# Mutating a minibinder against a YopX protein domain-containing protein

Target sequence: MEGFDFFDLAAKESREPETRELPRRILFRGKLKSGEWASGNLNVGSKGICIIRPGKNVVGKYGRVNPETVGQATGILDKRARDIFEGDILKIHHKTPLPVGLAVVKYDKKRSAFRAFPVDRPWYACQIAYPDEIVGNIYDDPDLLKQGEDTQK

Starting binder and first template: GLSEKEKKELLAQLRKGEVTYLDVVLTYLKSIGIDVQEFMDKSEKLFKEKGIDPAVAQEAADMTPEESAIFKEFIKEQMAANEARKAQ

Folding the sequences together gives this model.
């Protein structure tokens, strides 16, 4: 089966994506006024005030955080066994049909999953997989977004 | 090209949601010698010129029949150009 026959088969088997339940480690982070990261349970007040509190078996800082920096752990670990969070910048190491350099972790509402969005081609979302590597985040390392942006288009 | 084993593995990944429809298309086109970087650049430009969000090509179900036809015709053109190049 070749060419368009194969593409047509793939289209038929590519039905509407089912909602996929992620293995859920319920963990949030946010940036404290000190510049340090807090991680744990998230409390959101009626005025949008965000507080990170210690969770069971979670070691870290706690307190009031900048709401713009709040992100959820994906439930996936990077190559160094660190929790990958929303807003992390990954170096994509797993095999892909198109080479992907740096990518930003975002929640893909349409797929009900956290995905990696390449800096140089943000619309080409890919899966997060071992042995992908956290190299920064969009809050601490904005210059990494410039590097990919400068090489695209 | 892809072997029958490789095609079966790719379709299995697709059914599991591990790859997208676009990933399947790109993997096949790469296997027959098409430059997938260039393909993606050209398809993005085409879609933007027609006012289509390129992200719709990620999944077959996301494309309207009109968008699907545009994408299929572009793939056909690229495969035909590739065959002409090989015949030289």
């Amino acid at each position: 089966m070749e060419g368009f026959d194969f593409f047509d088969l793939a289209a038929k088997e590519s039905r509407e994506p089912e909602t996929r339940e992620l293995p859920r480690r319920i963990l949030f982070r946010g940036k404290l006024k000190s510049g340090e990261w807090a991680s744990g349970n998230l409390n959101v007040g009626s005025k949008g005030i965000c507080i990170i509190r210690p969770g069971k078996n979670v070691v870290g800082k706690y307190g009031r955080v900048n709401p713009e920096t709040v992100g959820q752990a994906t439930g996936i670990l990077d190559k160094r066994a660190r929790d990958i969070f929303e807003g992390d910048i990954l170096k994509i190491h797993h095999k892909t049909p198109l080479p992907v350099g740096l990518a930003v972790v975002k929640y893909d509402k349409k797929r009900s999953a956290f995905r990696a969005f390449p800096v140089d081609r943000p619309w080409y979302a890919c899966q997060i997989a071992y042995p992908d590597e956290i190299v920064g985040n969009i809050y601490d390392d904005p210059d990494l977004l410039k590097q990919g942006e400068d090489t695209q288009k | 090209g892809l072997s029958e084993k490789e095609k079966k593995e790719l379709l299995a990944q697709l059914r599991k949601g591990e790859v997208t429809y676009l990933d399947v298309v790109l993997t096949y086109l790469k296997s027959i010698g098409i430059d997938v970087q260039e393909f993606m650049d050209k398809s993005e430009k085409l879609f933007k010129e027609k006012g289509i969000d390129p992200a719709v090509a990620q999944e077959a179900a996301d494309m309207t029949p009109e968008e699907s036809a545009i994408f299929k015709e572009f793939i056909k053109e690229q495969m035909a150009a590739n065959e002409a190049r090989k015949a030289q």

All structures and binding outcomes here came from computation, with nothing measured in an experiment.

## Helices 2 and 3 and a nearby loop

The first change, K48H, was predicted to be neutral. Neither lysine nor histidine at this helix 3 position kept a lasting contact with the target, and the template stayed as it was.

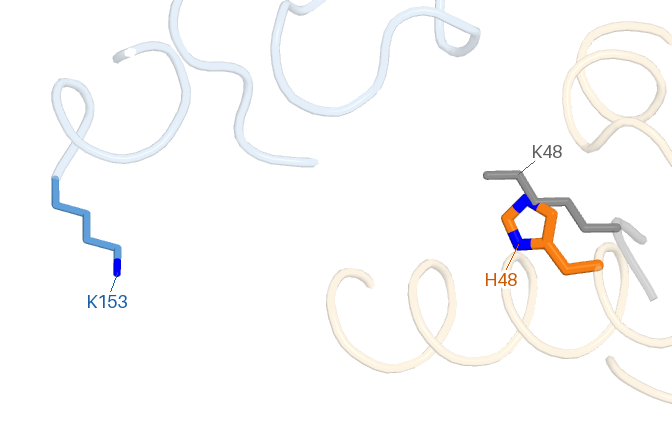
K48H is shown with target K153, with the old side chain in gray, the new one in orange and the target in blue. Each close-up shows one of several predicted models, with close polar atoms joined by dashes; the text goes by what most predictions agree on, which may be fewer bonds.

L29F left predicted affinity about the same and was not kept. The helix 2 leucine had rested against target F7, whereas phenylalanine found no consistent partner, suggesting that this contact was dispensable.

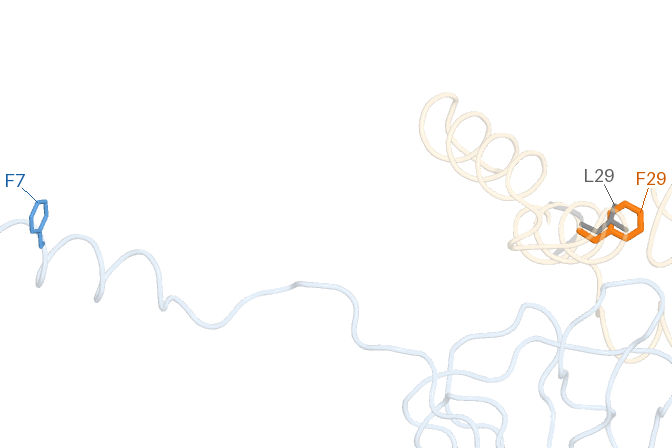
L29F is shown with target F7.

The double mutant E18P and L29V was also predicted to be neutral, so the template stood. Binder loop position 18 only grazed the target, at Q127 as glutamate and at R115 and Q127 as proline. Valine just brushed target F7, again implying little dependence on position 29.

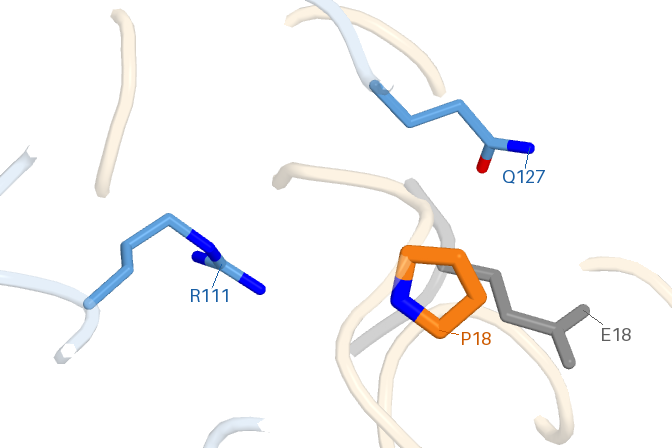
E18P is shown with target R111 and Q127.

With L26W, the modelled interaction got weaker, and the change was dropped. Leucine had lain against target P97 and Y124. Tryptophan may have been too bulky there, but the mutant could not be placed reliably enough to tell.

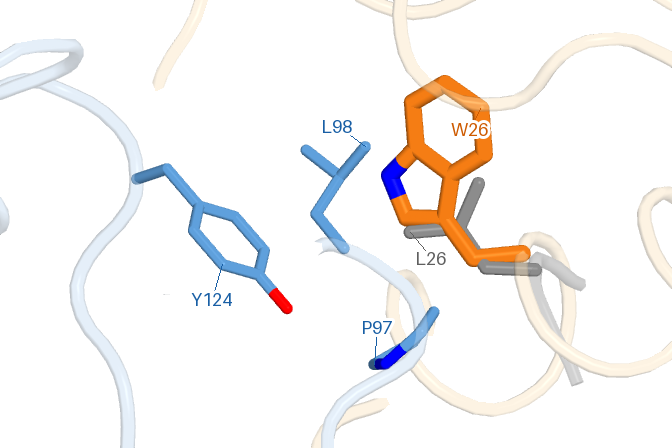
L26W is shown with target P97, L98 and Y124.

E44Q was predicted to be deleterious and was set aside. The helix 3 glutamate had formed a salt bridge with target R121, while touching and hydrogen bonding to target W123. Glutamine has a similar shape but no charge, so losing the salt bridge was a plausible cause, although the mutant's binding geometry was uncertain.

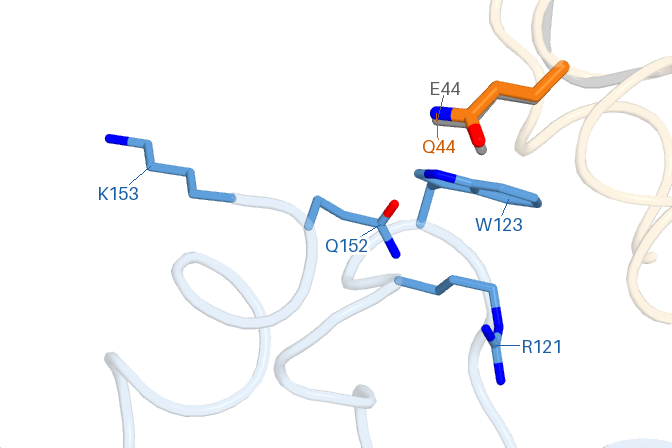
E44Q is shown with target R121, W123, Q152 and K153.

## Helix 1 and the loop after helix 4

A60P increased predicted affinity and entered the template. Both alanine and proline sat against target A11. Elsewhere, binder Y21 gained contact with target F7 and binder E44 settled against target R121, while binder M40 lost target Y124. Proline restricts the backbone and may have steadied this loop.

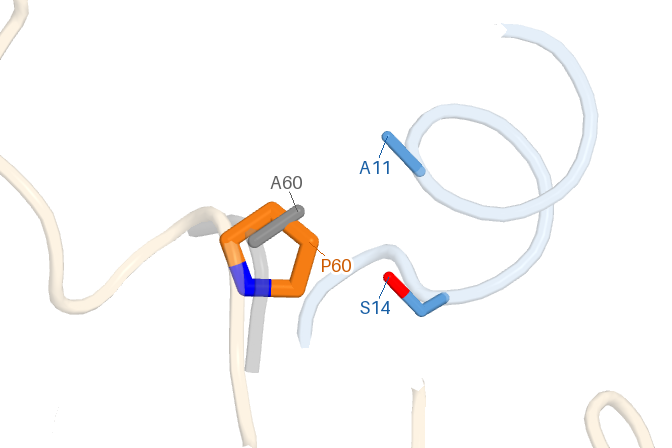
A60P is shown with target A11 and S14.

On this template, L14V decreased predicted affinity, and the mutant was discarded. The helix 1 leucine had touched target A10, E13 and S14. The shorter valine perhaps covered that stretch less well in this background, but no dependable structure emerged.

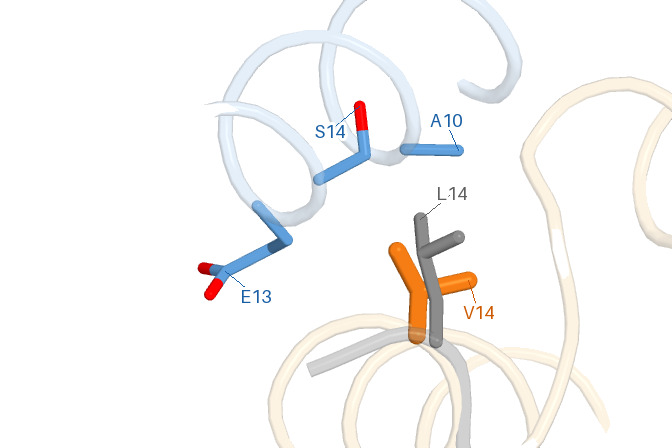
L14V is shown with target A10, E13 and S14.

L14V together with E59W made the modelled interaction much stronger, and both changes were carried forward. Valine lost target A10 but kept E13 and S14, and its backbone hydrogen bonded to that of target R15. At binder position 59, tryptophan gave up a salt bridge to target R111, still lay against that residue and reached target P17. Binder K16 also gained a backbone hydrogen bond with target E18, and binder L2 and M40 met target F6 and Y124, respectively.

Only E59W separated this mutant from the previous one, so tryptophan made the difference when valine was present, probably because its broad ring suits proline and arginine surfaces. Whether it needed the valine was not tested.

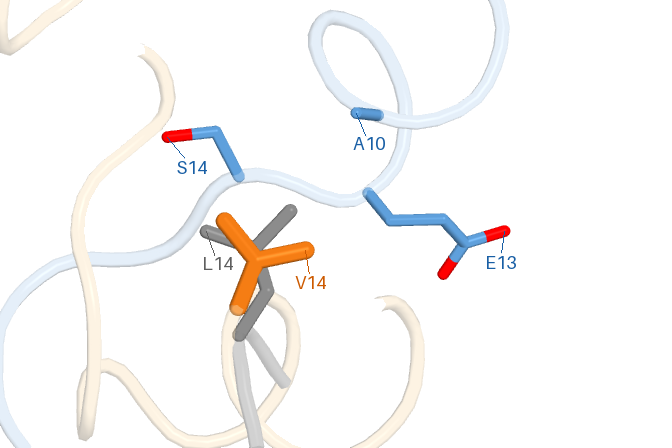
L14V, from the double mutant, is shown with target A10, E13 and S14.

## Helices facing the target's aromatic residues

Predicted affinity fell sharply with P54I, which was rejected. Both residues touched target W123 from helix 4. Despite some new contacts elsewhere, the backbone bonds to target R15 and E18 vanished, and binder L26 lost target Y124. Proline may therefore have mattered for the binder's shape and seating.

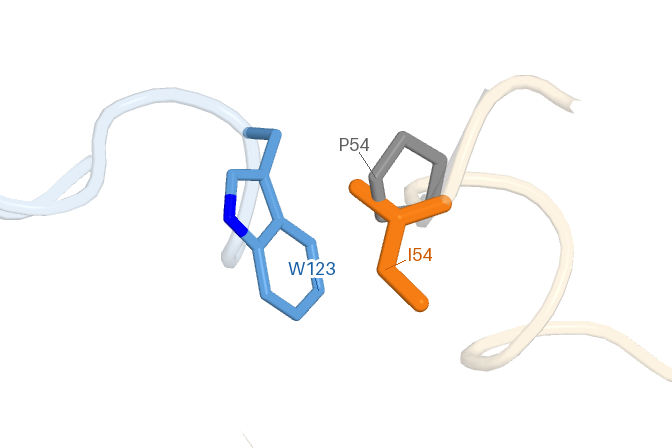
P54I is shown with target W123.

I75Y was predicted to be strongly deleterious and was not retained. Tyrosine kept isoleucine's contacts from helix 5 to target F4 and F7, but binder M79 lost target F4. Binder K16 lost its bond to target E18, while binder G17 and E18 gained backbone bonds to target Q127. The larger, more polar side chain may have shifted the binder on the target.

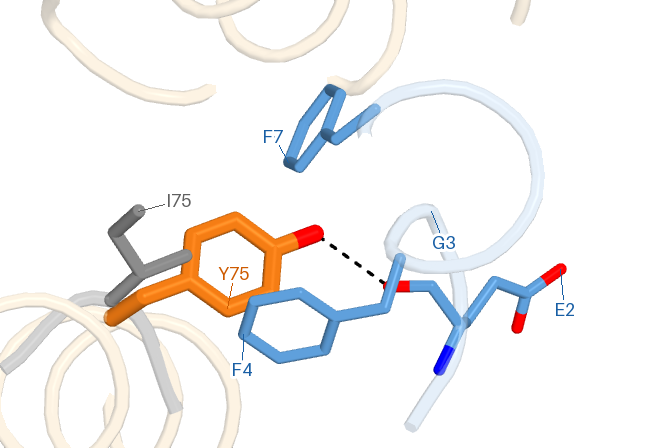
I75Y is shown with target E2, G3, F4 and F7.

L26R made the modelled interaction much weaker, leaving the template unchanged. The mutant had no trustworthy placement, but a long, charged side chain would be expected to fit poorly where leucine had met the rings of target P97 and Y124.

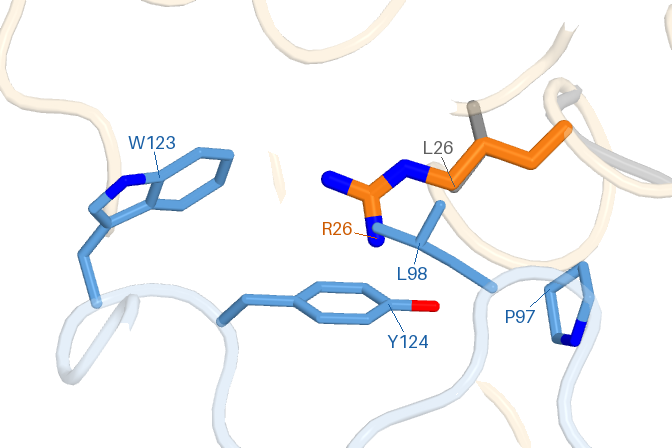
L26R is overlaid on the template's pose, with target P97, L98, W123 and Y124.

Combining Y21S and L26G greatly decreased predicted affinity, and neither was kept. The tyrosine had covered target F7, A10 and A11, and the leucine target P97 and Y124. Both changes removed nonpolar surface, and glycine can also destabilize a helix. The new contacts were uncertain, and the loss could not be assigned to either change.

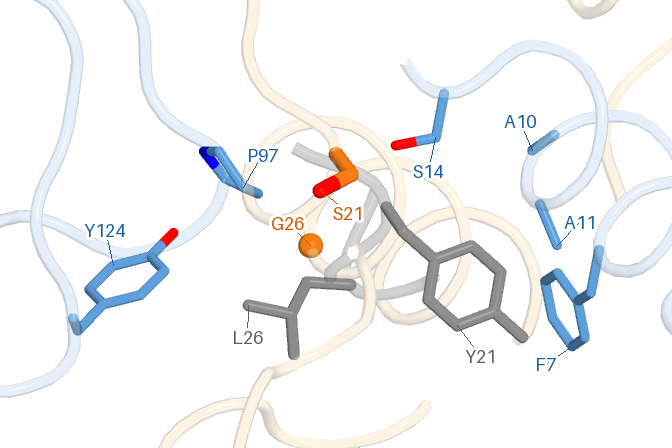
Y21S and L26G are overlaid on the template's pose, with target F7, A10, A11, S14, P97 and Y124.

L26I with K76Y was predicted to be deleterious, so the template stood. Isoleucine kept target P97 and Y124, while tyrosine kept lysine's contact with target F4 and added M1. New hydrogen bonds appeared elsewhere, but binder K16 lost target E18 and binder A55 lost target W123. The local contacts did not explain the decline, and neither change was isolated.

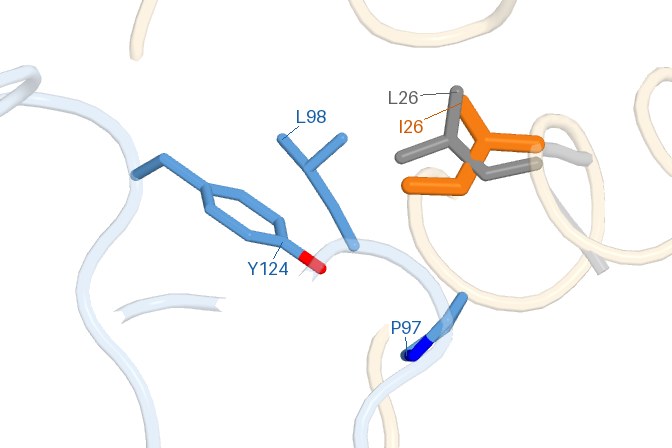
L26I is shown with target P97, L98 and Y124.

The modelled interaction got weaker with I75F, which was dropped. Phenylalanine kept target F7 but lost F4, and the backbone bonds to target R15 and E18 disappeared. Taken with I75Y, this suggested that an aromatic ring fitted poorly here, with or without a hydroxyl.

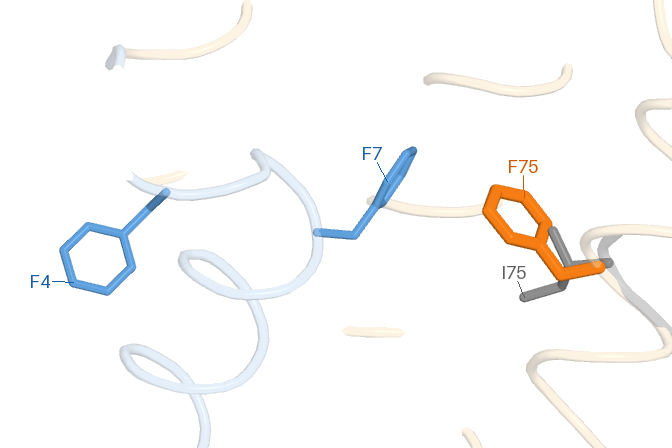
I75F is shown with target F4 and F7.

S43F was predicted to be beneficial and joined the template. Serine had made no persistent target contact from helix 3, whereas phenylalanine reached target W123. The added ring probably extended the nonpolar surface around that tryptophan.

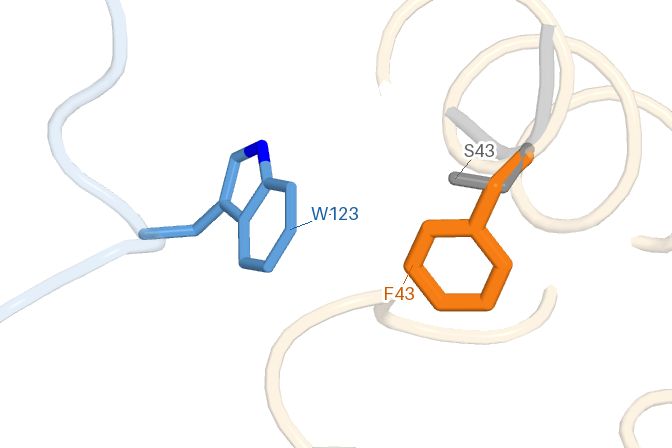
S43F is shown with target W123.

## The interface as a whole

The best design carried L14V, S43F, E59W and A60P, with a confidently modelled interface and much higher predicted affinity than the start.

Final sequence: GLSEKEKKELLAQVRKGEVTYLDVVLTYLKSIGIDVQEFMDKFEKLFKEKGIDPAVAQWPADMTPEESAIFKEFIKEQMAANEARKAQ

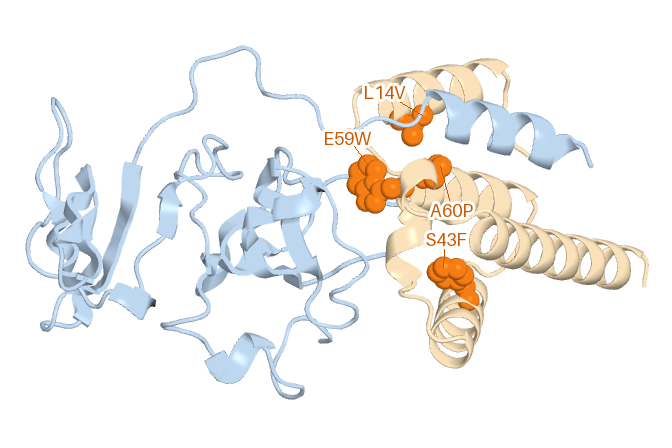
The final complex is shown with the target in pale blue, the binder in pale orange and the changed side chains as orange spheres.

The predictions favored nonpolar cover for the target's aromatic patches. Binder L10, L11, Y21, Y28, I75 and M79 lined the region around target F4, F6 and F7, while binder L22, L26, M40, F43 and P54 gathered around target W123 and Y124. Acidic binder residues complemented this cover, with D41 and E44 pairing with target R121 and D62 with target K110 and R111, although only E44 was tested.

On the binder, the predictions favored leucine at 26, isoleucine at 75, an aromatic ring at 43, a negative charge at 44, prolines at 54 and 60, and tryptophan at 59 alongside V14. The changes tried at 18, 29 and 48 made little difference. The predictions argued against bulk or positive charge at 26, aromatic rings at 75, shrinking 21 and 26 together, and shortening 14 without W59.